# Editing a nanobody against toxin HigB-2

The target was the bacterial toxin HigB-2.

Target sequence: MHFIETSVFTRRIVELLSDDEYRELQAYLFNFPDAGKLIPGSGGLRKLRWSIAGTGRRGGVRVIYYWVVQQDIILFLFAFRKNERADLTPEQIRALRQVVEKEYP

Starting nanobody (VHH), numbered sequentially along the chain: QLQLQESGPGLVKPSETLSLTCTVSGGSILRPYEFWGWIRQPPGKGLEWIGHIDGDRKTYYEPSLENRVTISVDTSKNQFSLKLSSVTAADTAVYYCARVDFSKPSDHRGQGTLVTVSS

Here is the predicted structure of the unmutated complex.
């Protein structure tokens, strides 16, 4: 399995997770690539609710990704903290879908 | 406060190119976490997403429009544009320019401009 990142994900994930925590997320999705719930109307984008170890961190992390089943690729699209913002807007979802469509038509 | 304003001809002949410009004030275009794009709403229909350009100037288009659409940017004028070639009556719509900002929960859209494709 390969993990690929958008630029917006790369910039955000280093703010949200330590390197060890990010490796744990990757290991989880390696074993359970369909763990994220499908976002309705998104053309296959998934949202994973990811808990950070320990109780000292506020809110979990939400990870938006696409699983390219036939190529065994996880494309990480974006991430955010639950308590910092609401879910992505329909326009944000549509924009991320078009990144997927360009890279994996 | 960020403002987006569409401009361009309101009437375009069939087979010609629809050309619109979005002028942005109250903020710079092409910042990190921002996508800048175009949406349209044909009469009696829902919103249809056309495409966008990111901060690295990479473009992403609706697949059904990809061979007819170009989005470009002029940072010196703080503007981005839409060209849609070979138009037909099906391209008649209200066209909106928009910013999608992943750094915060707000999106911005212009007031819209009606473009009619008619001989």
């Amino acid at each position: 399995m390969h993990f690929i990142e958008t630029s917006v994900f790369t910039r955000r994930i280093v703010e949200l997770l330590s390197d060890d925590e990010y490796r744990e997320l990757q290991a989880y999705l390696f074993n359970f690539p369909d763990a994220g719930k499908l976002i309705p109307g998104s053309g296959g984008l998934r949202k994973l609710r990811w808990s950070i170890a320990g109780t000292g961190r506020r809110g979990g992390v939400r990870v938006i990704y696409y699983w390219v089943v036939q190529q065994d690729i996880i494309l990480f699209l974006f991430a955010f903290r639950k308590n910092e913002r609401a879910d992505l807007t329909p326009e944000q979802i549509r924009a991320l879908r078009q990144v997927v469509e360009k890279e994996y038509p | 406060q960020l403002q987006l304003q569409e401009s361009g001809p309101g009437l375009v002949k069939p087979s010609e190119t629809l050309s619109l410009t979005c002028t942005v004030s109250g903020g710079s275009i092409l910042r990190p976490y921002e996508f800048w794009g175009w949406i349209r709403q044909p009469p009696g229909k829902g919103l249809e997403w056309i495409g966008h350009i990111d901060g690295d100037r990479k473009t992403y288009y609706e697949p059904s429009l990809e061979n007819r659409v170009t989005i470009s940017v002029d940072t010196s004028k703080n503007q981005f544009s839409l060209k849609l070639s070979s138009v037909t009556a099906a391209d008649t719509a209200v066209y909106y320019c928009a910013r999608v900002d992943f750094s915060k929960p707000s999106d911005h859209r212009g007031q819209g401009t009606l473009v009619t494709v008619s001989s």

The structures and binding outcomes described here were all computed, not measured.

## Step 1: P32E

The predicted affinity conferred by P32E trailed that of the starting design, which remained the template, the best design so far and the basis for the next edit. In the binder's CDR1, P32 had rested against target R11. Glutamate could in principle pair with that arginine, but the variant had no reliable placement on the target. Proline's rigid ring may have helped shape the loop.

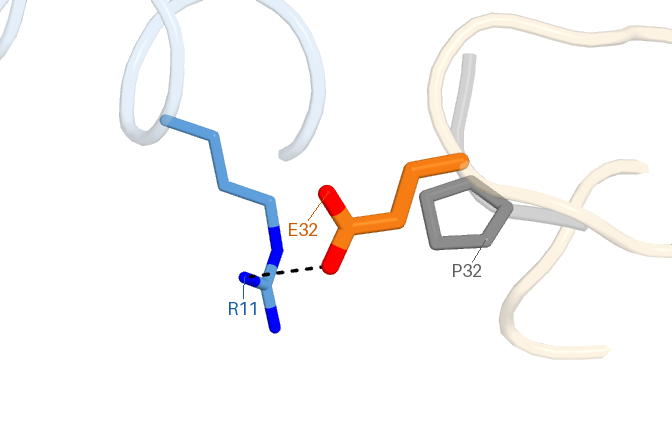
P32E beside target R11, with the old side chain in gray, the new one in orange and the target residue in blue. Here and below, any dashes link polar atoms that lie close in one sampled model; the text follows the consensus of the predictions, so the two can differ.

## Step 2: F102H

The F102H variant was expected to bind less tightly than the template and was dropped. In CDR3, F102 had nestled against target F78, Q92 and L96, with a backbone hydrogen bond to target R85. With histidine, the arrangement of the complex became uncertain. A smaller, more polar ring was probably a poor match for this largely hydrophobic patch.

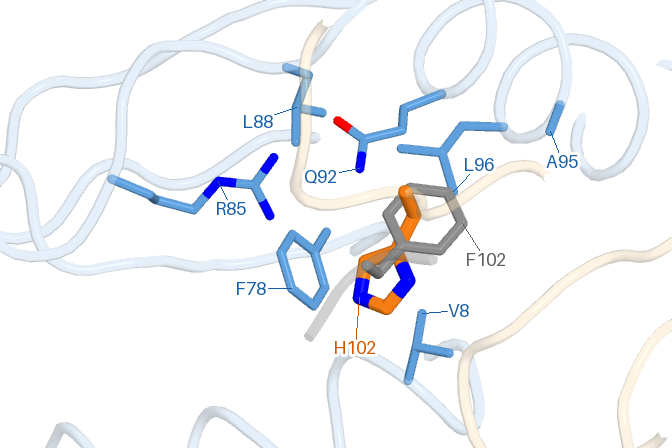
F102H laid onto the template's pose, among target residues including F78, Q92 and L96.

## Step 3: V100A+F102W

Carrying V100A+F102W, the binder was predicted to attach less firmly, so the template stood. V100, also in CDR3, had lain against target E91 and Q92. Alanine shortened that side chain while tryptophan added bulk at 102, and no dependable complex emerged. Either lost packing or crowding could have been responsible.

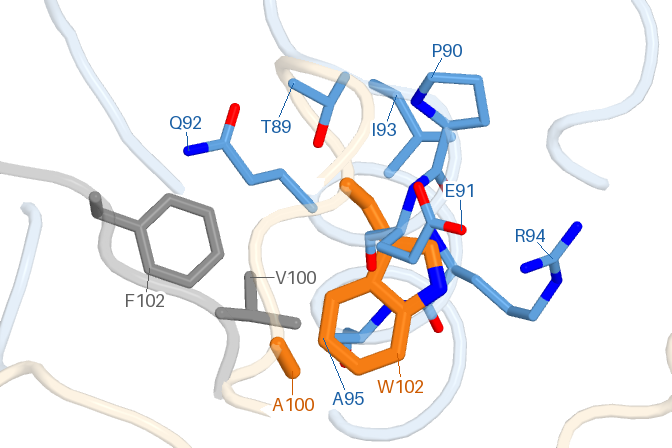
V100A+F102W laid onto the template's pose, beside the target stretch from T89 to A95.

## Step 4: K58R

Modelled in complex with the target, the K58R variant seemed about as good a binder as the template, and the edit was not kept. K58 in CDR2 had formed a salt bridge with target E103, and arginine did the same. Either long, positively charged side chain apparently served.

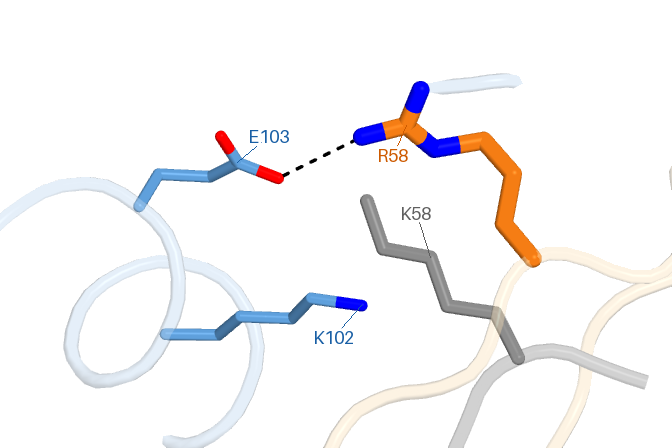
K58R with target K102 and E103.

## Step 5: H52W+F102Q

The computed affinity with H52W+F102Q fell short of the template's, and both edits were discarded. H52 in CDR2 had sat against target A95, where tryptophan may have been too large. Glutamine at 102 offered a polar amide to the patch around target F78 and L96. The variant could not be placed with confidence, and the two effects could not be separated.

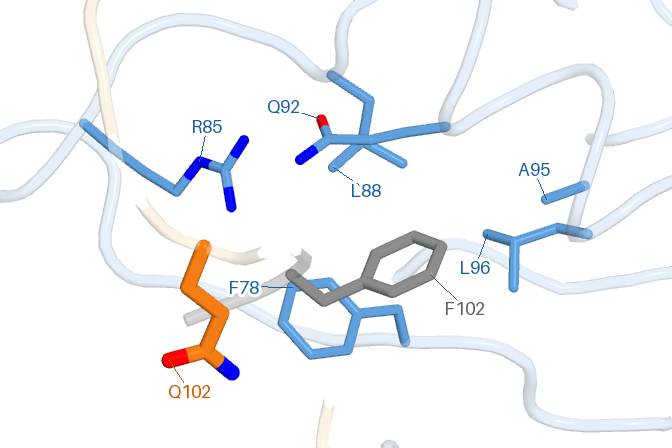
F102Q laid onto the template's pose, near target F78, L88, Q92 and L96.

## Step 6: P32V+Y60G

The P32V+Y60G variant was expected to hold the target less tightly than the template and was set aside. Y60 in CDR2 had stretched across target Q98, V99 and K102, a helical surface that glycine has no side chain to cover. The proline beside target R11 was also gone. Both edits may have loosened their loops, and no clear binding mode remained.

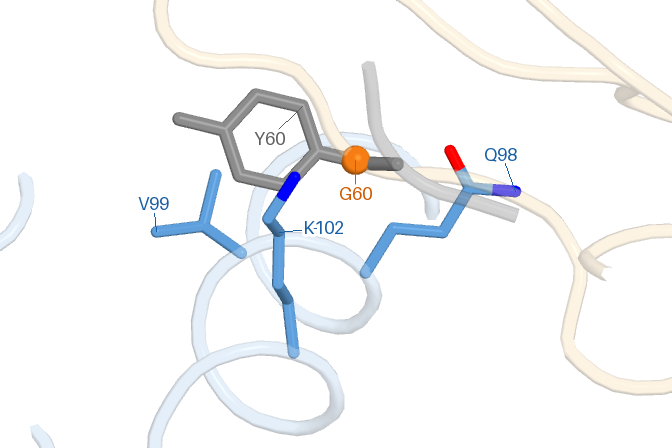
Y60G facing target Q98, V99 and K102.

## Step 7: V100L

With V100L, the binder was predicted to attach more firmly, and this variant became the template. Leucine touched target E91 and Q92 just as valine had, but its longer reach may have fitted the nonpolar stems of those side chains better. Elsewhere, binder W49 in the framework gained hydrogen bonds to target Q98, and binder D107 gained one to target Q92. Binder Y33 lost its contact with target F78.

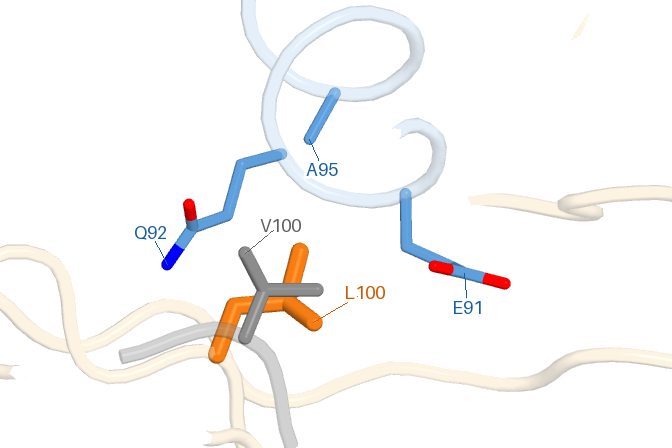
V100L with target E91, Q92 and A95.

## Step 8: Y61F+S103T

In the modelled complex, the Y61F+S103T variant appeared to be a stronger binder than the template, and both edits were carried forward. Binder position 61 only grazed target Q98, with or without its hydroxyl. S103 had made no lasting contact, and threonine merely brushed target R85. These marginal contacts did not explain the gain, and neither edit could be credited alone.

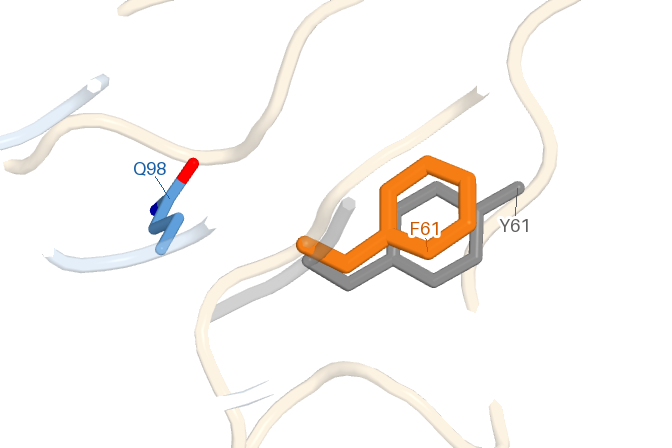
Y61F beside target Q98.

## Step 9: P105L

The predicted affinity conferred by P105L lagged far behind the template's, and the edit was rejected. P105 in CDR3 had only skimmed target R85 and T89, yet leucine left the binder without a convincing position. A bulky hydrophobic side chain may have been ill suited to this largely polar target loop.

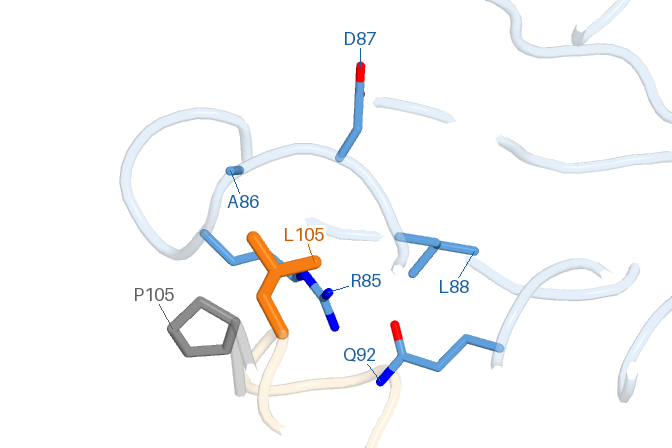
P105L laid onto the template's pose, near target R85, A86, D87, L88 and Q92.

## Step 10: F102V

The F102V variant was expected to bind far less tightly than the template and was not retained. In this template, F102 contacted target F78, L88, Q92 and L96 and kept its backbone hydrogen bond to target R85. Valine gave no trustworthy complex. Hydrophobicity alone was apparently not enough, perhaps because this short, β-branched side chain could not reach into the patch.

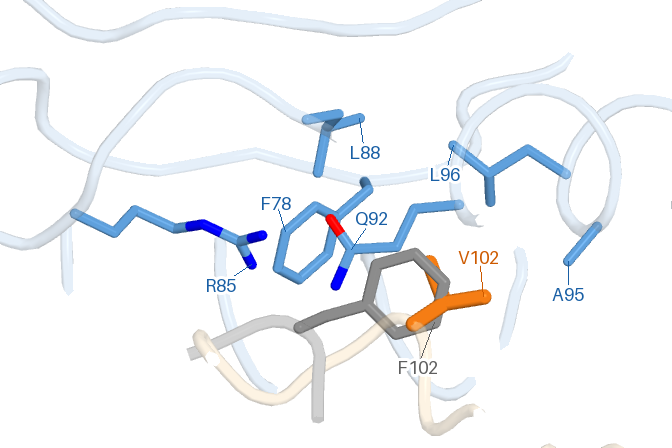
F102V among target residues including F78, L88, Q92 and L96.

## Step 11: Y60P+F61V

Carrying Y60P+F61V, the binder was computed to attach less firmly, and the template was unchanged. Proline still met target Q98, V99 and K102, and valine still grazed target Q98. However, neighbouring binder T59 lost its backbone hydrogen bond to target K102. The pair may have distorted the CDR2 backbone even though the side chains kept their partners.

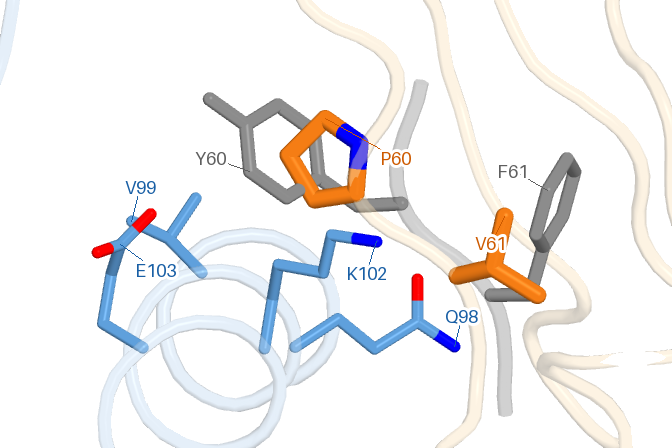
Y60P+F61V with target Q98, V99, K102 and E103.

## Step 12: L100V

Modelled with the target, the L100V variant seemed a much weaker binder than the template, so leucine stayed. L100 had leaned on target E91 and Q92, and restoring valine left the binding mode unresolved. This agreed with step 7 in favoring the longer side chain. The contacts did not explain the size of the loss, since the starting design had accommodated valine.

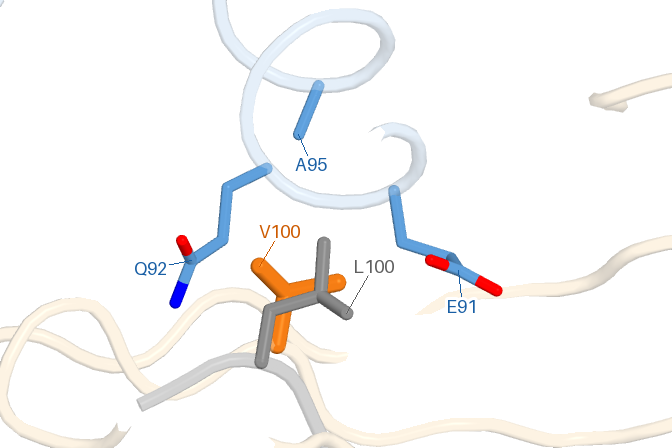
L100V with target E91, Q92 and A95.

## Step 13: D101L+F102W

The affinity computed for D101L+F102W was far below the template's, and neither edit was kept. Binder D101 had made a backbone hydrogen bond to target Q92. Leucine could in principle preserve such a bond, but the variant found no reliable fit. Tryptophan at 102 had also featured in step 3, hinting that it was too bulky, although both steps included another edit.

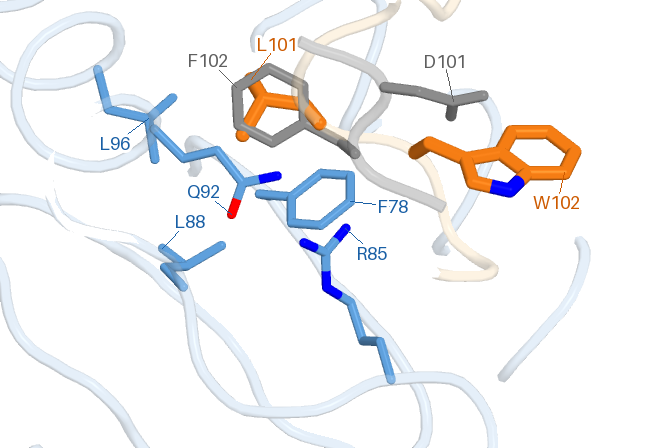
D101L+F102W near target F78, R85, L88, Q92 and L96.

## Step 14: P32V+Y33L

The P32V+Y33L variant was predicted to bind much less tightly than the template and was dropped. Both CDR1 residues had touched target R11. Y33 had also lain against target R12 and hydrogen-bonded to the target's R11 backbone and to E15. The variant's placement was uncertain. Leucine lacks tyrosine's ring and hydroxyl, a plausible cause, though losing the proline may have contributed.

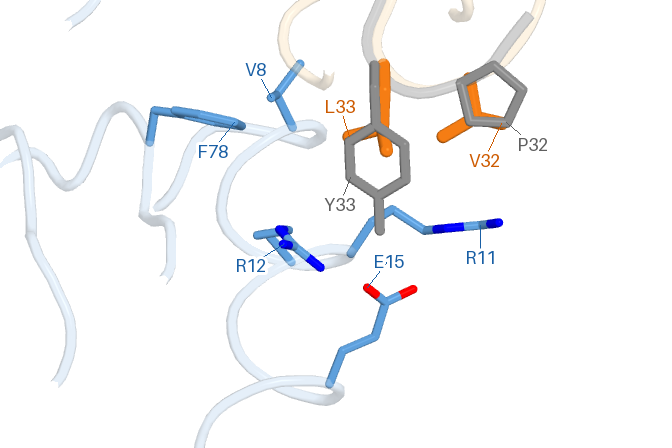
P32V+Y33L with target V8, R11, R12, E15 and F78.

## Step 15: P32Q+F102N

Bearing P32Q+F102N, the binder was expected to attach far less firmly, and the template stood. Polar amides replaced both the proline against target R11 and the phenylalanine against target F78, L88, Q92 and L96. No well-defined complex resulted. This echoed the polar edits of steps 1 and 2, without showing which position mattered more.

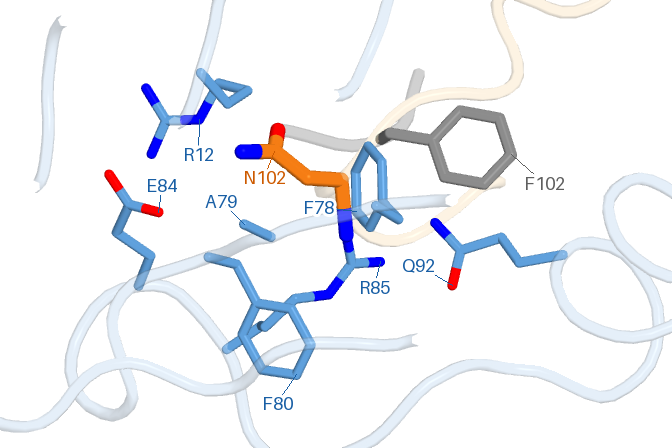
F102N near target residues including F78, F80, R85 and Q92.

## Step 16: F35L+F102L

As modelled, the F35L+F102L variant appeared to be a stronger binder and became the template. F35 in CDR1 had contacted target V8, A95, L96 and V99, whereas leucine barely reached A95. L102 kept target F78 and Q92, gave up L88 and L96, and picked up V8.

Elsewhere, binder Y33 gained contact with target V8 and a hydrogen bond to the target's R12 backbone. Binder K104 gained a backbone hydrogen bond to target Q92, while binder D107 stopped packing against that residue. The smaller hydrophobic side chains may have let the loops settle differently, but neither edit was tested alone.

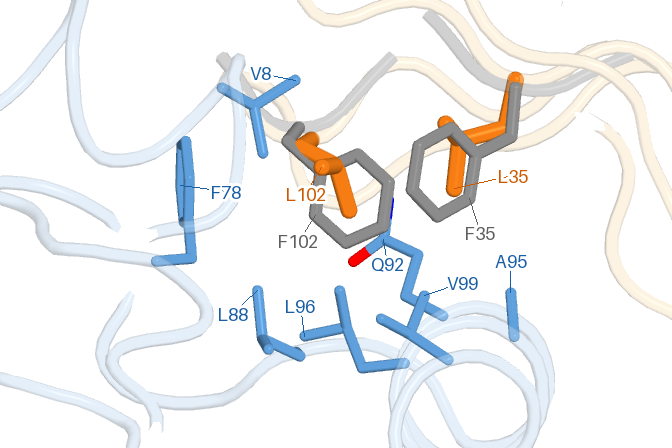
F35L+F102L among target V8, F78, L88, Q92, A95, L96 and V99.

## Step 17: P105N

The predicted affinity conferred by P105N exceeded that of the template, and the edit was adopted. Proline had made only glancing contact with target R85 and T89. Asparagine settled against target R85 and A86 and hydrogen-bonded to the backbone of target A86 and D87. Its small amide probably suited the exposed loop backbone in a way that the leucine of step 9 could not.

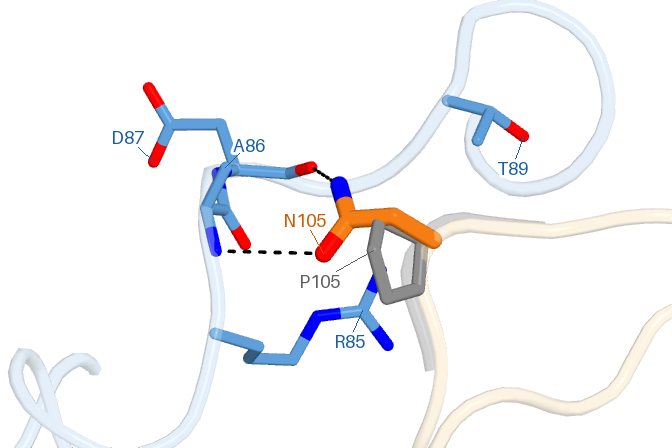
P105N beside target R85, A86, D87 and T89.

## Step 18: Y33V+D101T

The Y33V+D101T variant was expected to bind far less tightly than the template and was discarded. Y33 had covered target V8, R11, R12 and F78, with hydrogen bonds to the target's E15 and R12 backbone. D101 had supplied a backbone hydrogen bond to target Q92. The variant had no credible docked position. As in step 14, losing the tyrosine was a likely cause, but it was not isolated.

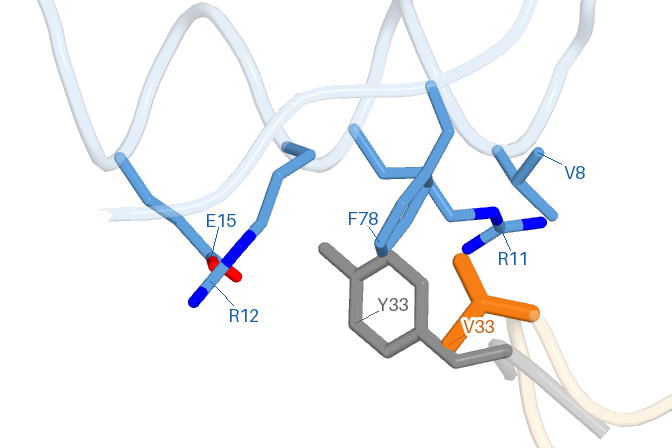
Y33V laid onto the template's pose, with target V8, R11, R12, E15 and F78.

## The final design and what the target favored

The best design came from step 17 and carried F35L+Y61F+V100L+F102L+S103T+P105N. It was predicted to bind far better than the starting design, with moderate confidence in the modelled interface.

Final sequence: QLQLQESGPGLVKPSETLSLTCTVSGGSILRPYELWGWIRQPPGKGLEWIGHIDGDRKTYFEPSLENRVTISVDTSKNQFSLKLSSVTAADTAVYYCARLDLTKNSDHRGQGTLVTVSS

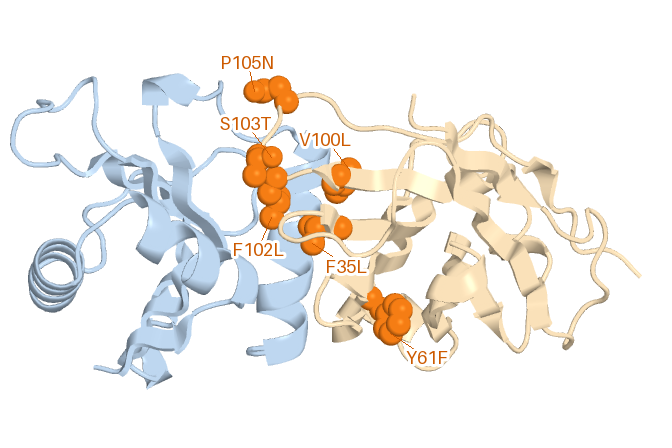
The whole final complex, with the target in pale blue, the binder in pale orange and the side chains that differ from the start as orange spheres.

In the binder's CDR3, the predictions favored leucine over valine at 100, against target E91 and Q92. Position 102 called for a hydrophobic side chain able to reach target F78: phenylalanine served, and leucine did better when paired with F35L. At 105, the preference was for asparagine, which could hydrogen-bond to the target's loop backbone at A86 and D87.

In CDR1, the predictions favored keeping P32 and Y33, with the tyrosine's ring and hydroxyl facing the target helix from V8 to E15. In CDR2, they favored Y60 across target Q98, V99 and K102, along with an intact backbone hydrogen bond from binder T59 to target K102. Lysine and arginine did about equally well at binder position 58.

The edits to avoid, on these predictions, were histidine or valine at 102, leucine at 105 and glutamate at 32. Amides or tryptophan at 102, aliphatic residues at 33, and glycine or proline at 60 also appeared only in variants with weaker predicted binding, though always alongside another edit.